The target was a Nudix hydrolase domain-containing protein from the Terrabacteria group.

Target sequence: MPDLAFETGPDATKNARIRFGCSVIIPDDQGRILLQKRTDGDFWSLPAGGMDPGETPTQTAIREVREETGLEVELIRFLGLYSDPELCTIYPDGNRMQLVGASFLARIVGGKMIASNEETAELRWFAPDALPENITPLSRIRLRSYLNGDNCHVD

Starting minibinder sequence: MKVNFPDLSPEQQALVQRLVDAFVAANVTDPEARRALAEEVQRALLREAKRAGSQPLARAAFAIKERLRYGE

This is the structural model for those sequences.
């Protein structure tokens, strides 16, 4: 079983459900980007997660960063709204999702970065020109848009 | 809610199903409390995955949290 499964193509999301979430780009003083490696696979991704009932997208973004990294952040810019109707995320139980996501630029205002927890195997800062090869497609797309200087992406 | 993870052992599948059944039976409606309970289910599965050295169970734990928060 692959660590992360995706299906692509014109019919990829035919039987998928829509799932809304948020991702957060957190640069340090040198412009390096914080990525996480989850405990369920050998891949890097932005801090991110799904919105729950009772939350706004900005509340989701801040909560997911806190849960996954231990950091408190302030969101400083909305980067865009992303969804690819030709990209389906497939969970091991067969759950199929077309992800729709809001991405935000953030800065650290508090908290203490964790080394690991049950969900997060590792956190690491990556230079923009040395991003890992095993970064998720969703994170790669969002990072590329940010690094290209796109003002606000809307799919 | 029936969930099936083909790569789990029968014992692991039964554990997952028991935790899912308990979550559903609790019928928590407060959104924050419901999220916290789904997190506890995931953490229990992740601890067992680490103890057993089971990557499939770790993947199931992430999928289950999403399934429980998604609400089927």
């Amino acid at each position: 079983m692959p660590d992360l499964a995706f299906e692509t193509g014109p019919d990829a999301t035919k039987n998928a459900r829509i799932r809304f979430g948020c991702s957060v780009i957190i640069p340090d003083d040198q412009g390096r980007i914080l990525l996480q490696k989850r405990t369920d696979g050998d891949f890097w991704s932005l801090p991110a997660g799904g919105m729950d009932p009772g939350e706004t997208p900005t509340q989701t973004a801040i909560r997911e960063v806190r849960e996954e990294t231990g950091l408190e952040v302030e969101l400083i810019r909305f980067l865009g709204l992303y969804s690819d109707p030709e990209l389906c995320t497939i969970y091991p139980d067969g759950n199929r999702m077309q992800l729709v996501g809001a991405s935000f630029l953030a800065r650290i205002v508090g908290g203490k970065m964790i080394a690991s927890n049950e969900e997060t195997a590792e956190l690491r800062w990556f230079a923009p020109d040395a991003l890992p090869e095993n970064i998720t497609p969703l994170s790669r797309i969002r990072l590329r848009s940010y690094l290209n200087g796109d003002n606000c992406h809307v799919d | 809610m029936k969930v099936n993870f083909p790569d789990l052992s029968p014992e692991q599948q039964a554990l997952v199903q028991r935790l899912v059944d308990a979550f559903v039976a609790a019928n928590v409606t407060d959104p924050e409390a419901r999220r916290a309970l789904a997190e506890e289910v995931q953490r229990a599965l992740l601890r067992e995955a680490k103890r057993a050295g089971s990557q499939p169970l770790a993947r199931a734990a992430f999928a289950i949290k999403e399934r429980l928060r998604y609400g089927e």

All structures here, and all verdicts on binding, were computed rather than measured.

## Mutant 1: R43S and Y70D

For R43S with Y70D, predicted binding was far lower than for the starting design. The binder's R43, on helix 2, had rested against the target's E118, while Y70, on helix 3, had covered the target's R17, R19 and M97. The mutant could not be placed reliably on the target. Both swaps shortened a side chain and probably gave up packing, so the starting design remained the current lead.

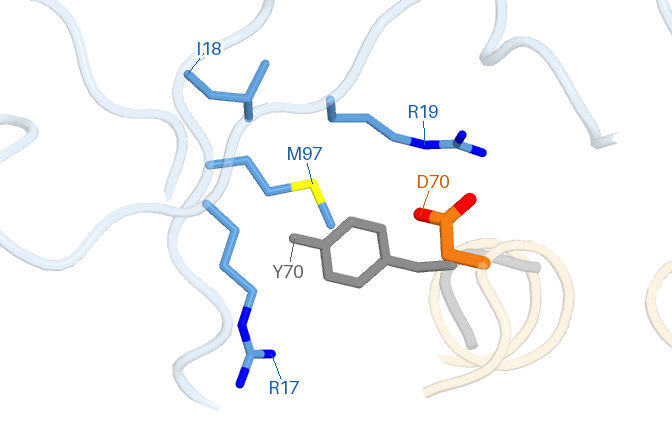
Y70D overlaid on the earlier design's pose, with the old side chain in gray, the new one in orange and target residues, including R17, R19 and M97, in blue. These views use one predicted model apiece and draw its polar contacts as dashes; the text goes by what most predictions agree on, which may be fewer bonds.

## Mutant 2: F62W and R67V

The F62W and R67V mutant behaved in the prediction as a severely compromised binder. On binder helix 3, F62 had nestled against the target's R38, D40 and E119, and R67 had formed a salt bridge with the target's D93. Valine cannot make that bridge, and tryptophan needs more room than phenylalanine. With no trustworthy model of the complex, neither swap could be singled out, and both were dropped.

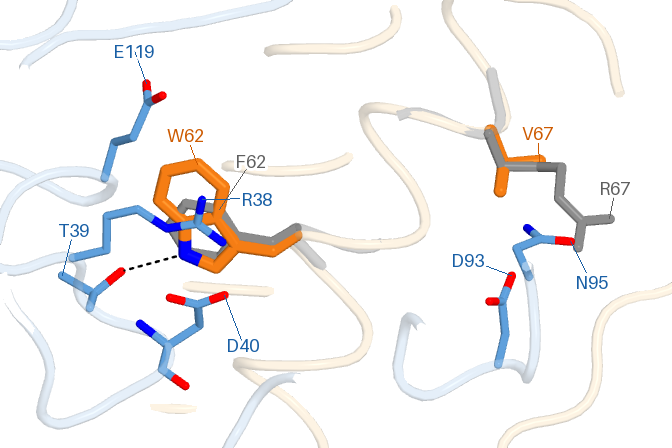
F62W and R67V beside the target's R38, D40, D93 and E119.

## Mutant 3: R35K and E66D

R35K with E66D seemed to hurt predicted binding badly. The binder's R35, on helix 2, had paired with the target's D52, and E66, on helix 3, with the target's R19. Both swaps preserved charge, yet no convincing binding mode emerged and they were discarded. Salt bridges depend on reach and geometry too, which the shorter side chains may have lacked.

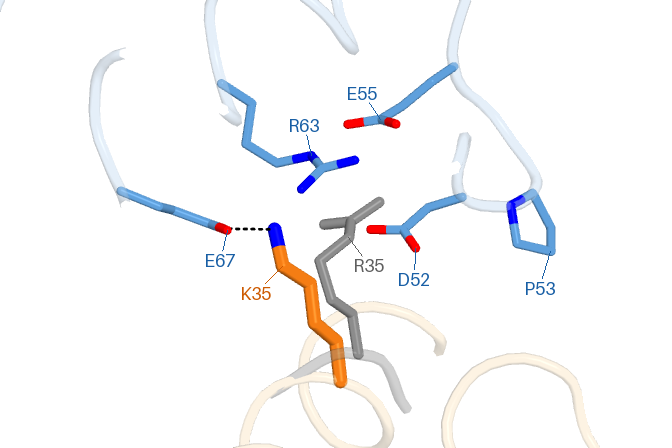
R35K near the target's D52, E55 and R63.

## Mutant 4: Q42N and A63K

Next came Q42N and A63K, and predicted affinity worsened sharply. Q42, on binder helix 2, had hydrogen-bonded to the target's E119, and little A63, on helix 3, had sat against the target's Y91. Asparagine might fall short of its partner, or lysine might crowd the ring, but the mutant's position was too uncertain to tell. Neither swap was kept.

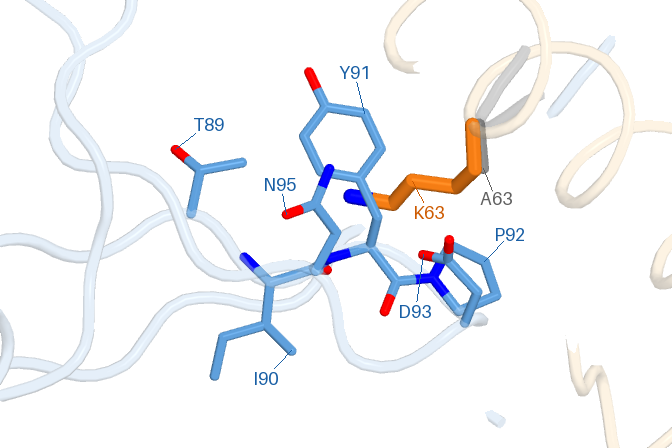
A63K overlaid on the earlier pose, near the target's Y91, P92 and D93.

## Mutant 5: F62Q

For F62Q alone, computed binding was much lower. The swap replaced the helix 3 ring lying against the target's R38, D40 and E119 with a flexible amide, and the binder no longer had a well-defined placement. Charged side chains also have carbon stems, and a flat, rigid ring probably packs against those better than glutamine does. F62 stayed.

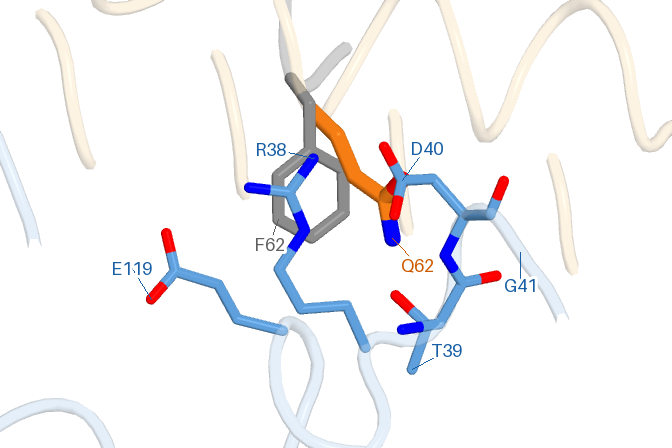
F62Q overlaid on the earlier pose, among the target's R38, D40 and E119.

## Mutant 6: Y70H

The Y70H mutant was modelled as a far weaker binder, with no dependable bound arrangement. The binder's tyrosine had lain across the target's R17, R19 and M97. Histidine is also aromatic, but its smaller, more polar ring is probably a poorer partner for arginine and methionine. That reading also fit the earlier mutant containing Y70D, and the tyrosine was retained.

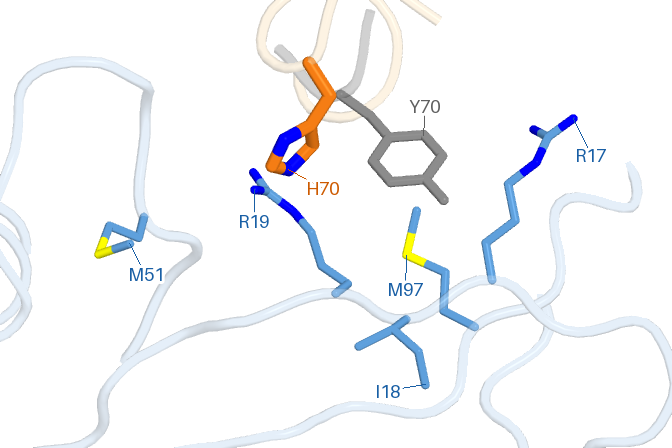
Y70H overlaid on the earlier pose, next to the target's R17, R19 and M97.

## Mutant 7: E66W and E72D

E66W with E72D seemed to help predicted binding greatly. The binder's E66 had bridged to the target's R19 and touched its Y91. Tryptophan gave up the salt bridge but spread across the target's R19, G50, Y91, M97 and L99, and hydrogen-bonded to Y91. This partly greasy patch, mostly on strands, plausibly suited a broad ring better than a carboxylate.

At the binder's tail, E72 had only grazed the target's R17, whereas D72 formed salt bridges with both R17 and R19. Either swap could have contributed, and together they outweighed losses elsewhere, such as the hydrogen bond from binder Q42 to target E119. This mutant became the current lead.

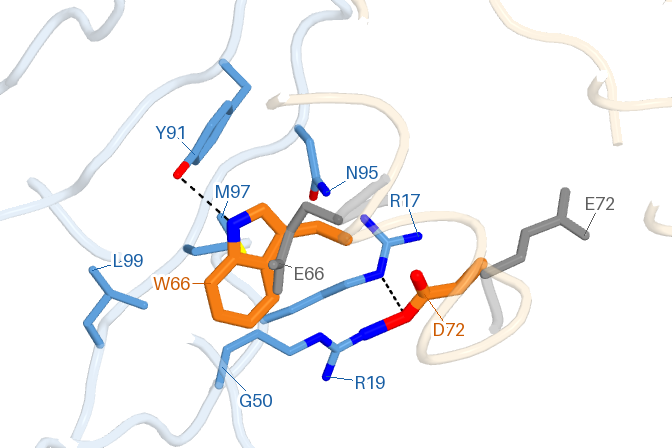
E66W and E72D with the target's R17, R19, Y91, M97 and L99.

## Mutant 8: R67Y

With R67Y, expected affinity fell steeply. The binder's R67 had held the target's D93 through a salt bridge and a backbone hydrogen bond, while leaning on the target's N95. The tyrosine version could not be positioned with confidence. Losing the charge pair was the likely cost, even though the arginine had sat close to the target's positive R17. The lead kept R67.

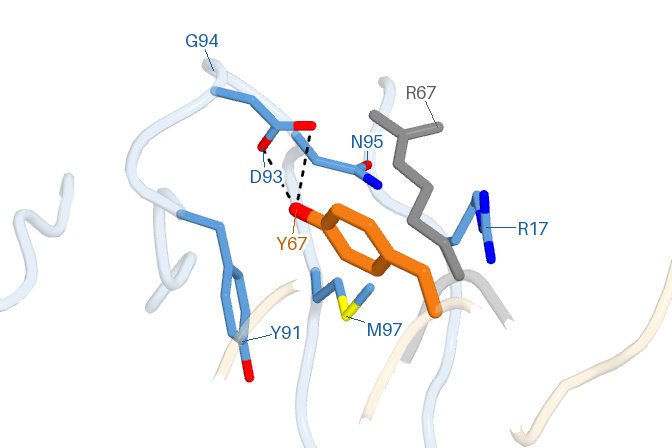
R67Y near the target's R17, D93 and N95.

## Mutant 9: R35K and R47H

For R35K with R47H, predicted binding was far lower. On binder helix 2, R35 had bridged to the target's D52 and E55, and R47 to the target's E118. Lysine lacks arginine's broad charged head, and histidine is short and mostly neutral, so both sites may have suffered. No reliable complex was available to check this, and the pair was set aside.

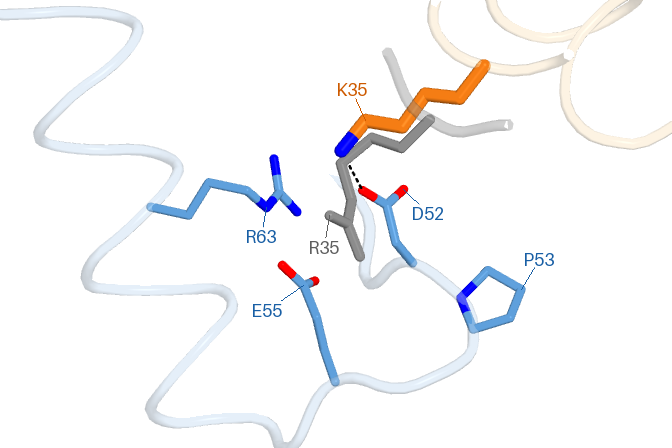
R35K alongside the target's D52, P53, E55 and R63.

## Mutant 10: W66I

The W66I mutant was predicted to be a weaker binder than the current lead. Isoleucine still touched the target's R19, Y91 and M97, but it missed G50 and L99 and could not hydrogen-bond to Y91. Some contacts shifted elsewhere too. Hydrophobicity alone apparently did not replace the indole's reach and polar NH, so W66 stayed.

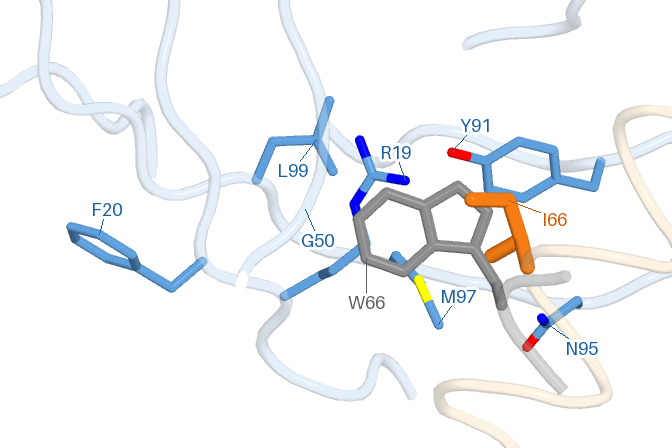
W66I against the target's R19, G50, Y91, M97 and L99.

## Mutant 11: A58D and W66V

A58D with W66V appeared to do heavy damage to computed binding, leaving no clear binding mode. A58, on binder helix 3, had sat against the target's D40, where another aspartate would invite repulsion. Valine at binder position 66 would also cover much less of the patch around the target's Y91 and M97. The effects could not be separated, and neither swap went forward.

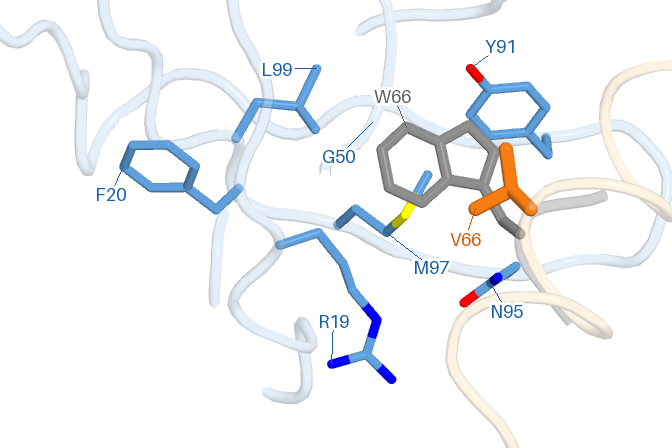
W66V overlaid on the earlier pose, facing the target's R19, Y91, M97 and L99.

## Mutant 12: A58F and W66D

A58F and W66D followed, and predicted affinity worsened greatly. Phenylalanine may have been too bulky for alanine's spot beside the target's D40. Aspartate might in principle pair with the target's R19, but offered little to its hydrophobic M97 and L99. These remained inferences, since the mutant's placement was unresolved. The lead was unchanged.

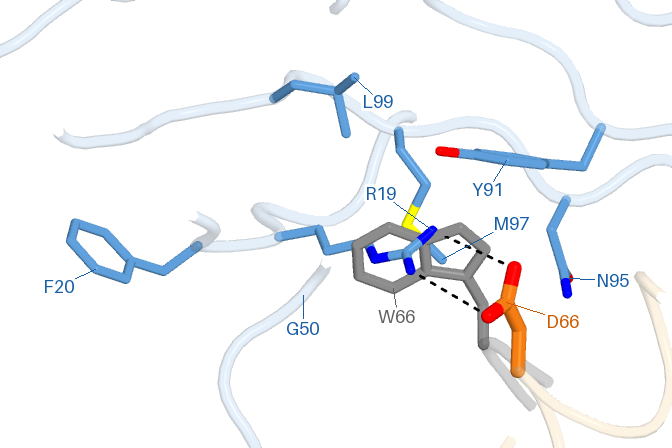
W66D near the target's R19, Y91, M97 and L99.

## Mutant 13: A38R

For A38R, predicted binding was higher. The alanine, on binder helix 2, had made no consistent contact, while arginine reached the target's D52 and formed a salt bridge. That gain apparently outweighed both the nearness of the target's positive R63 and a loosening of binder R67, which lost touch with the target's N95 and D93 backbone. A38R joined E66W and E72D in the current lead.

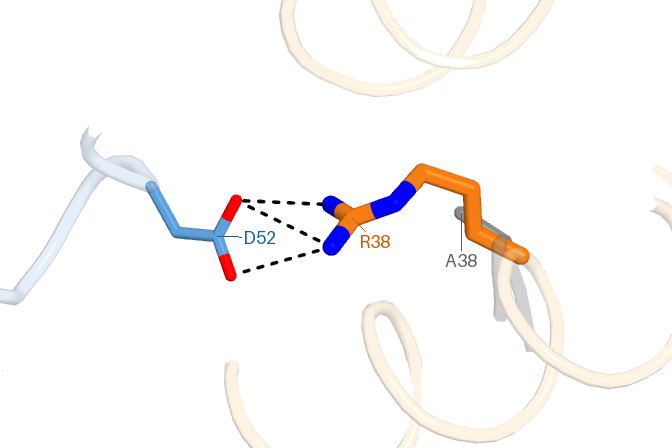
The binder's A38R swap beside the target's D52.

## Mutant 14: R47E and F62W

The R47E and F62W mutant came out of the prediction as a much poorer binder. At binder position 47, a salt bridge with the target's E118 became a meeting of negative charges. The binder's W62 kept the old packing against the target's R38, D40 and E119 and added a hydrogen bond to its T39. The contacts pointed to the charge reversal, but F62W was never tested alone and could not be cleared. Both were dropped.

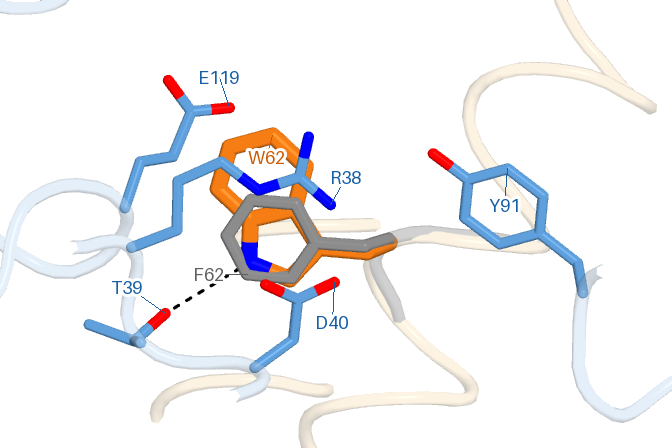
F62W among the target's R38, T39, D40 and E119.

## Mutant 15: R59G and A63L

R59G with A63L seemed to cost a great deal of predicted binding. On binder helix 3, R59 had bridged to the target's D3 and lain against its D40. Glycine removes that side chain and tends to destabilize helices, while leucine may have overfilled alanine's place beside the target's Y91. No credible complex emerged, and the lead stood.

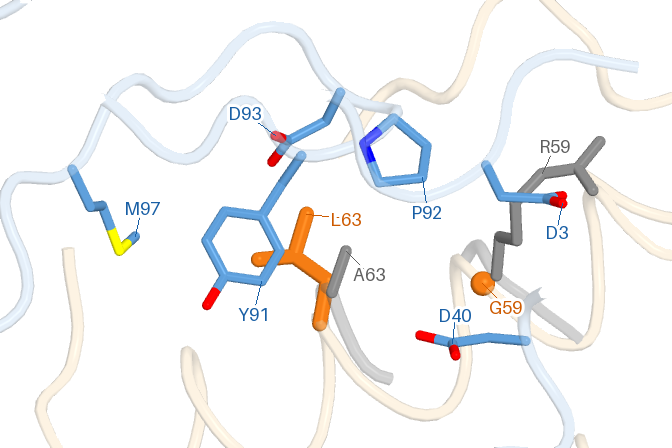
R59G and A63L with the target's D3, D40 and Y91.

## Mutant 16: R59Y and R67K

After R59Y and R67K, computed affinity was far worse, and the binder's position was again uncertain. Tyrosine removed the charge facing the target's D3. Lysine kept a charge for the target's D93, but with shorter reach and different hydrogen-bonding geometry. Either could have mattered, and both helix 3 arginines were retained.

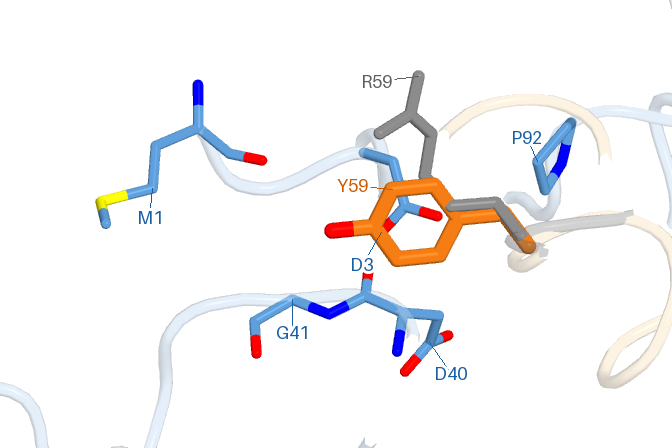
R59Y overlaid on the earlier pose, near the target's D3 and D40.

## Mutant 17: P31F and E39R

For P31F with E39R, modelled binding was higher. On binder helix 2, E39 had sat near the target's similarly negative E67 and E119, and arginine made salt bridges with both. Earlier in that helix, P31 had only brushed the target's P53, whereas phenylalanine settled onto P53 and G54. Better charge matching and added packing were both plausible contributors, and the pair entered the current lead together.

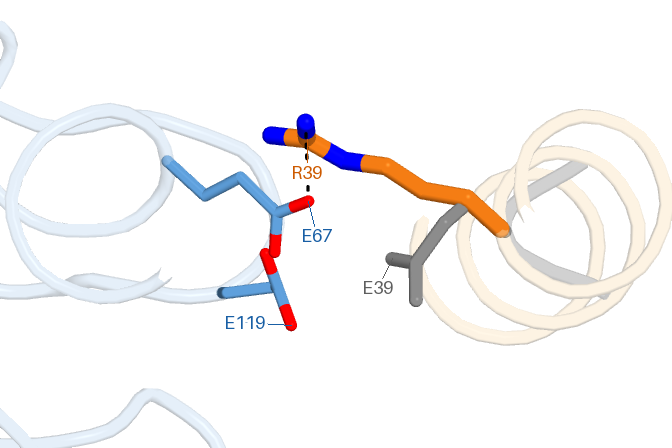
E39R with the target's E67 and E119.

## Mutant 18: F31L and R69Y

The F31L and R69Y mutant behaved as a weaker binder in the prediction. Leucine kept contact with the target's P53 but lost G54. On binder helix 3, R69 had packed against the target's G50 and bridged to its D52, while tyrosine touched D52 and P53 without a charge pair. The binder's Q42 and K65 also lost their polar links to the target's E119. Any of these losses could have contributed, and neither swap was adopted.

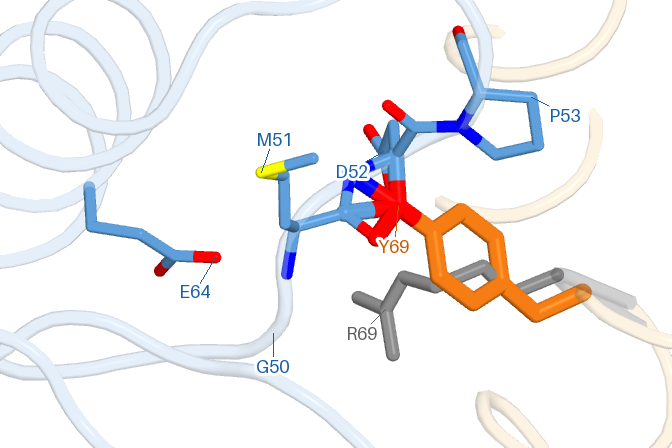
R69Y near the target's G50, D52 and P53.

## What this target wants

The best design overall was mutant 17, carrying P31F, A38R, E39R, E66W and E72D. It was predicted to bind far better than the start, with a confidently modelled interface.

Final sequence: MKVNFPDLSPEQQALVQRLVDAFVAANVTDFEARRALRREVQRALLREAKRAGSQPLARAAFAIKWRLRYGD

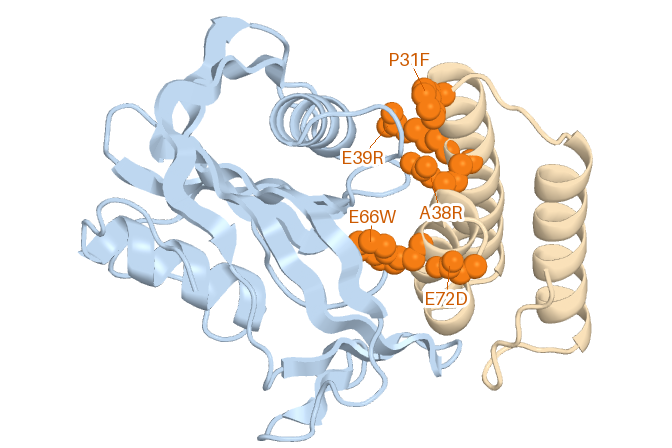
The final complex, with the target in pale blue, the binder in pale orange and side chains that differ from the start as orange spheres.

The predictions favored an aromatic core on binder helix 3: F62 against the target's R38, D40 and E119, W66 across the patch around its Y91, M97 and L99, and Y70 against its R19. Single swaps to smaller side chains lowered predicted binding at each position.

Around that core, they favored arginines facing the target's acids. The clearest cases were binder R38 with target D52 and binder R67 with target D93, each tested alone. Support for the binder's R35, R39, R43, R47, R59 and R69 came only from paired swaps. So did support for F31 on the target's P53 loop, and for the acidic D72 where the target turned positive at R17 and R19.

The predictions argued against shrinking the core rings and, less directly, against placing acids opposite the target's D40 or E118, enlarging the binder's A58 or A63, or assuming that lysine could stand in for arginine.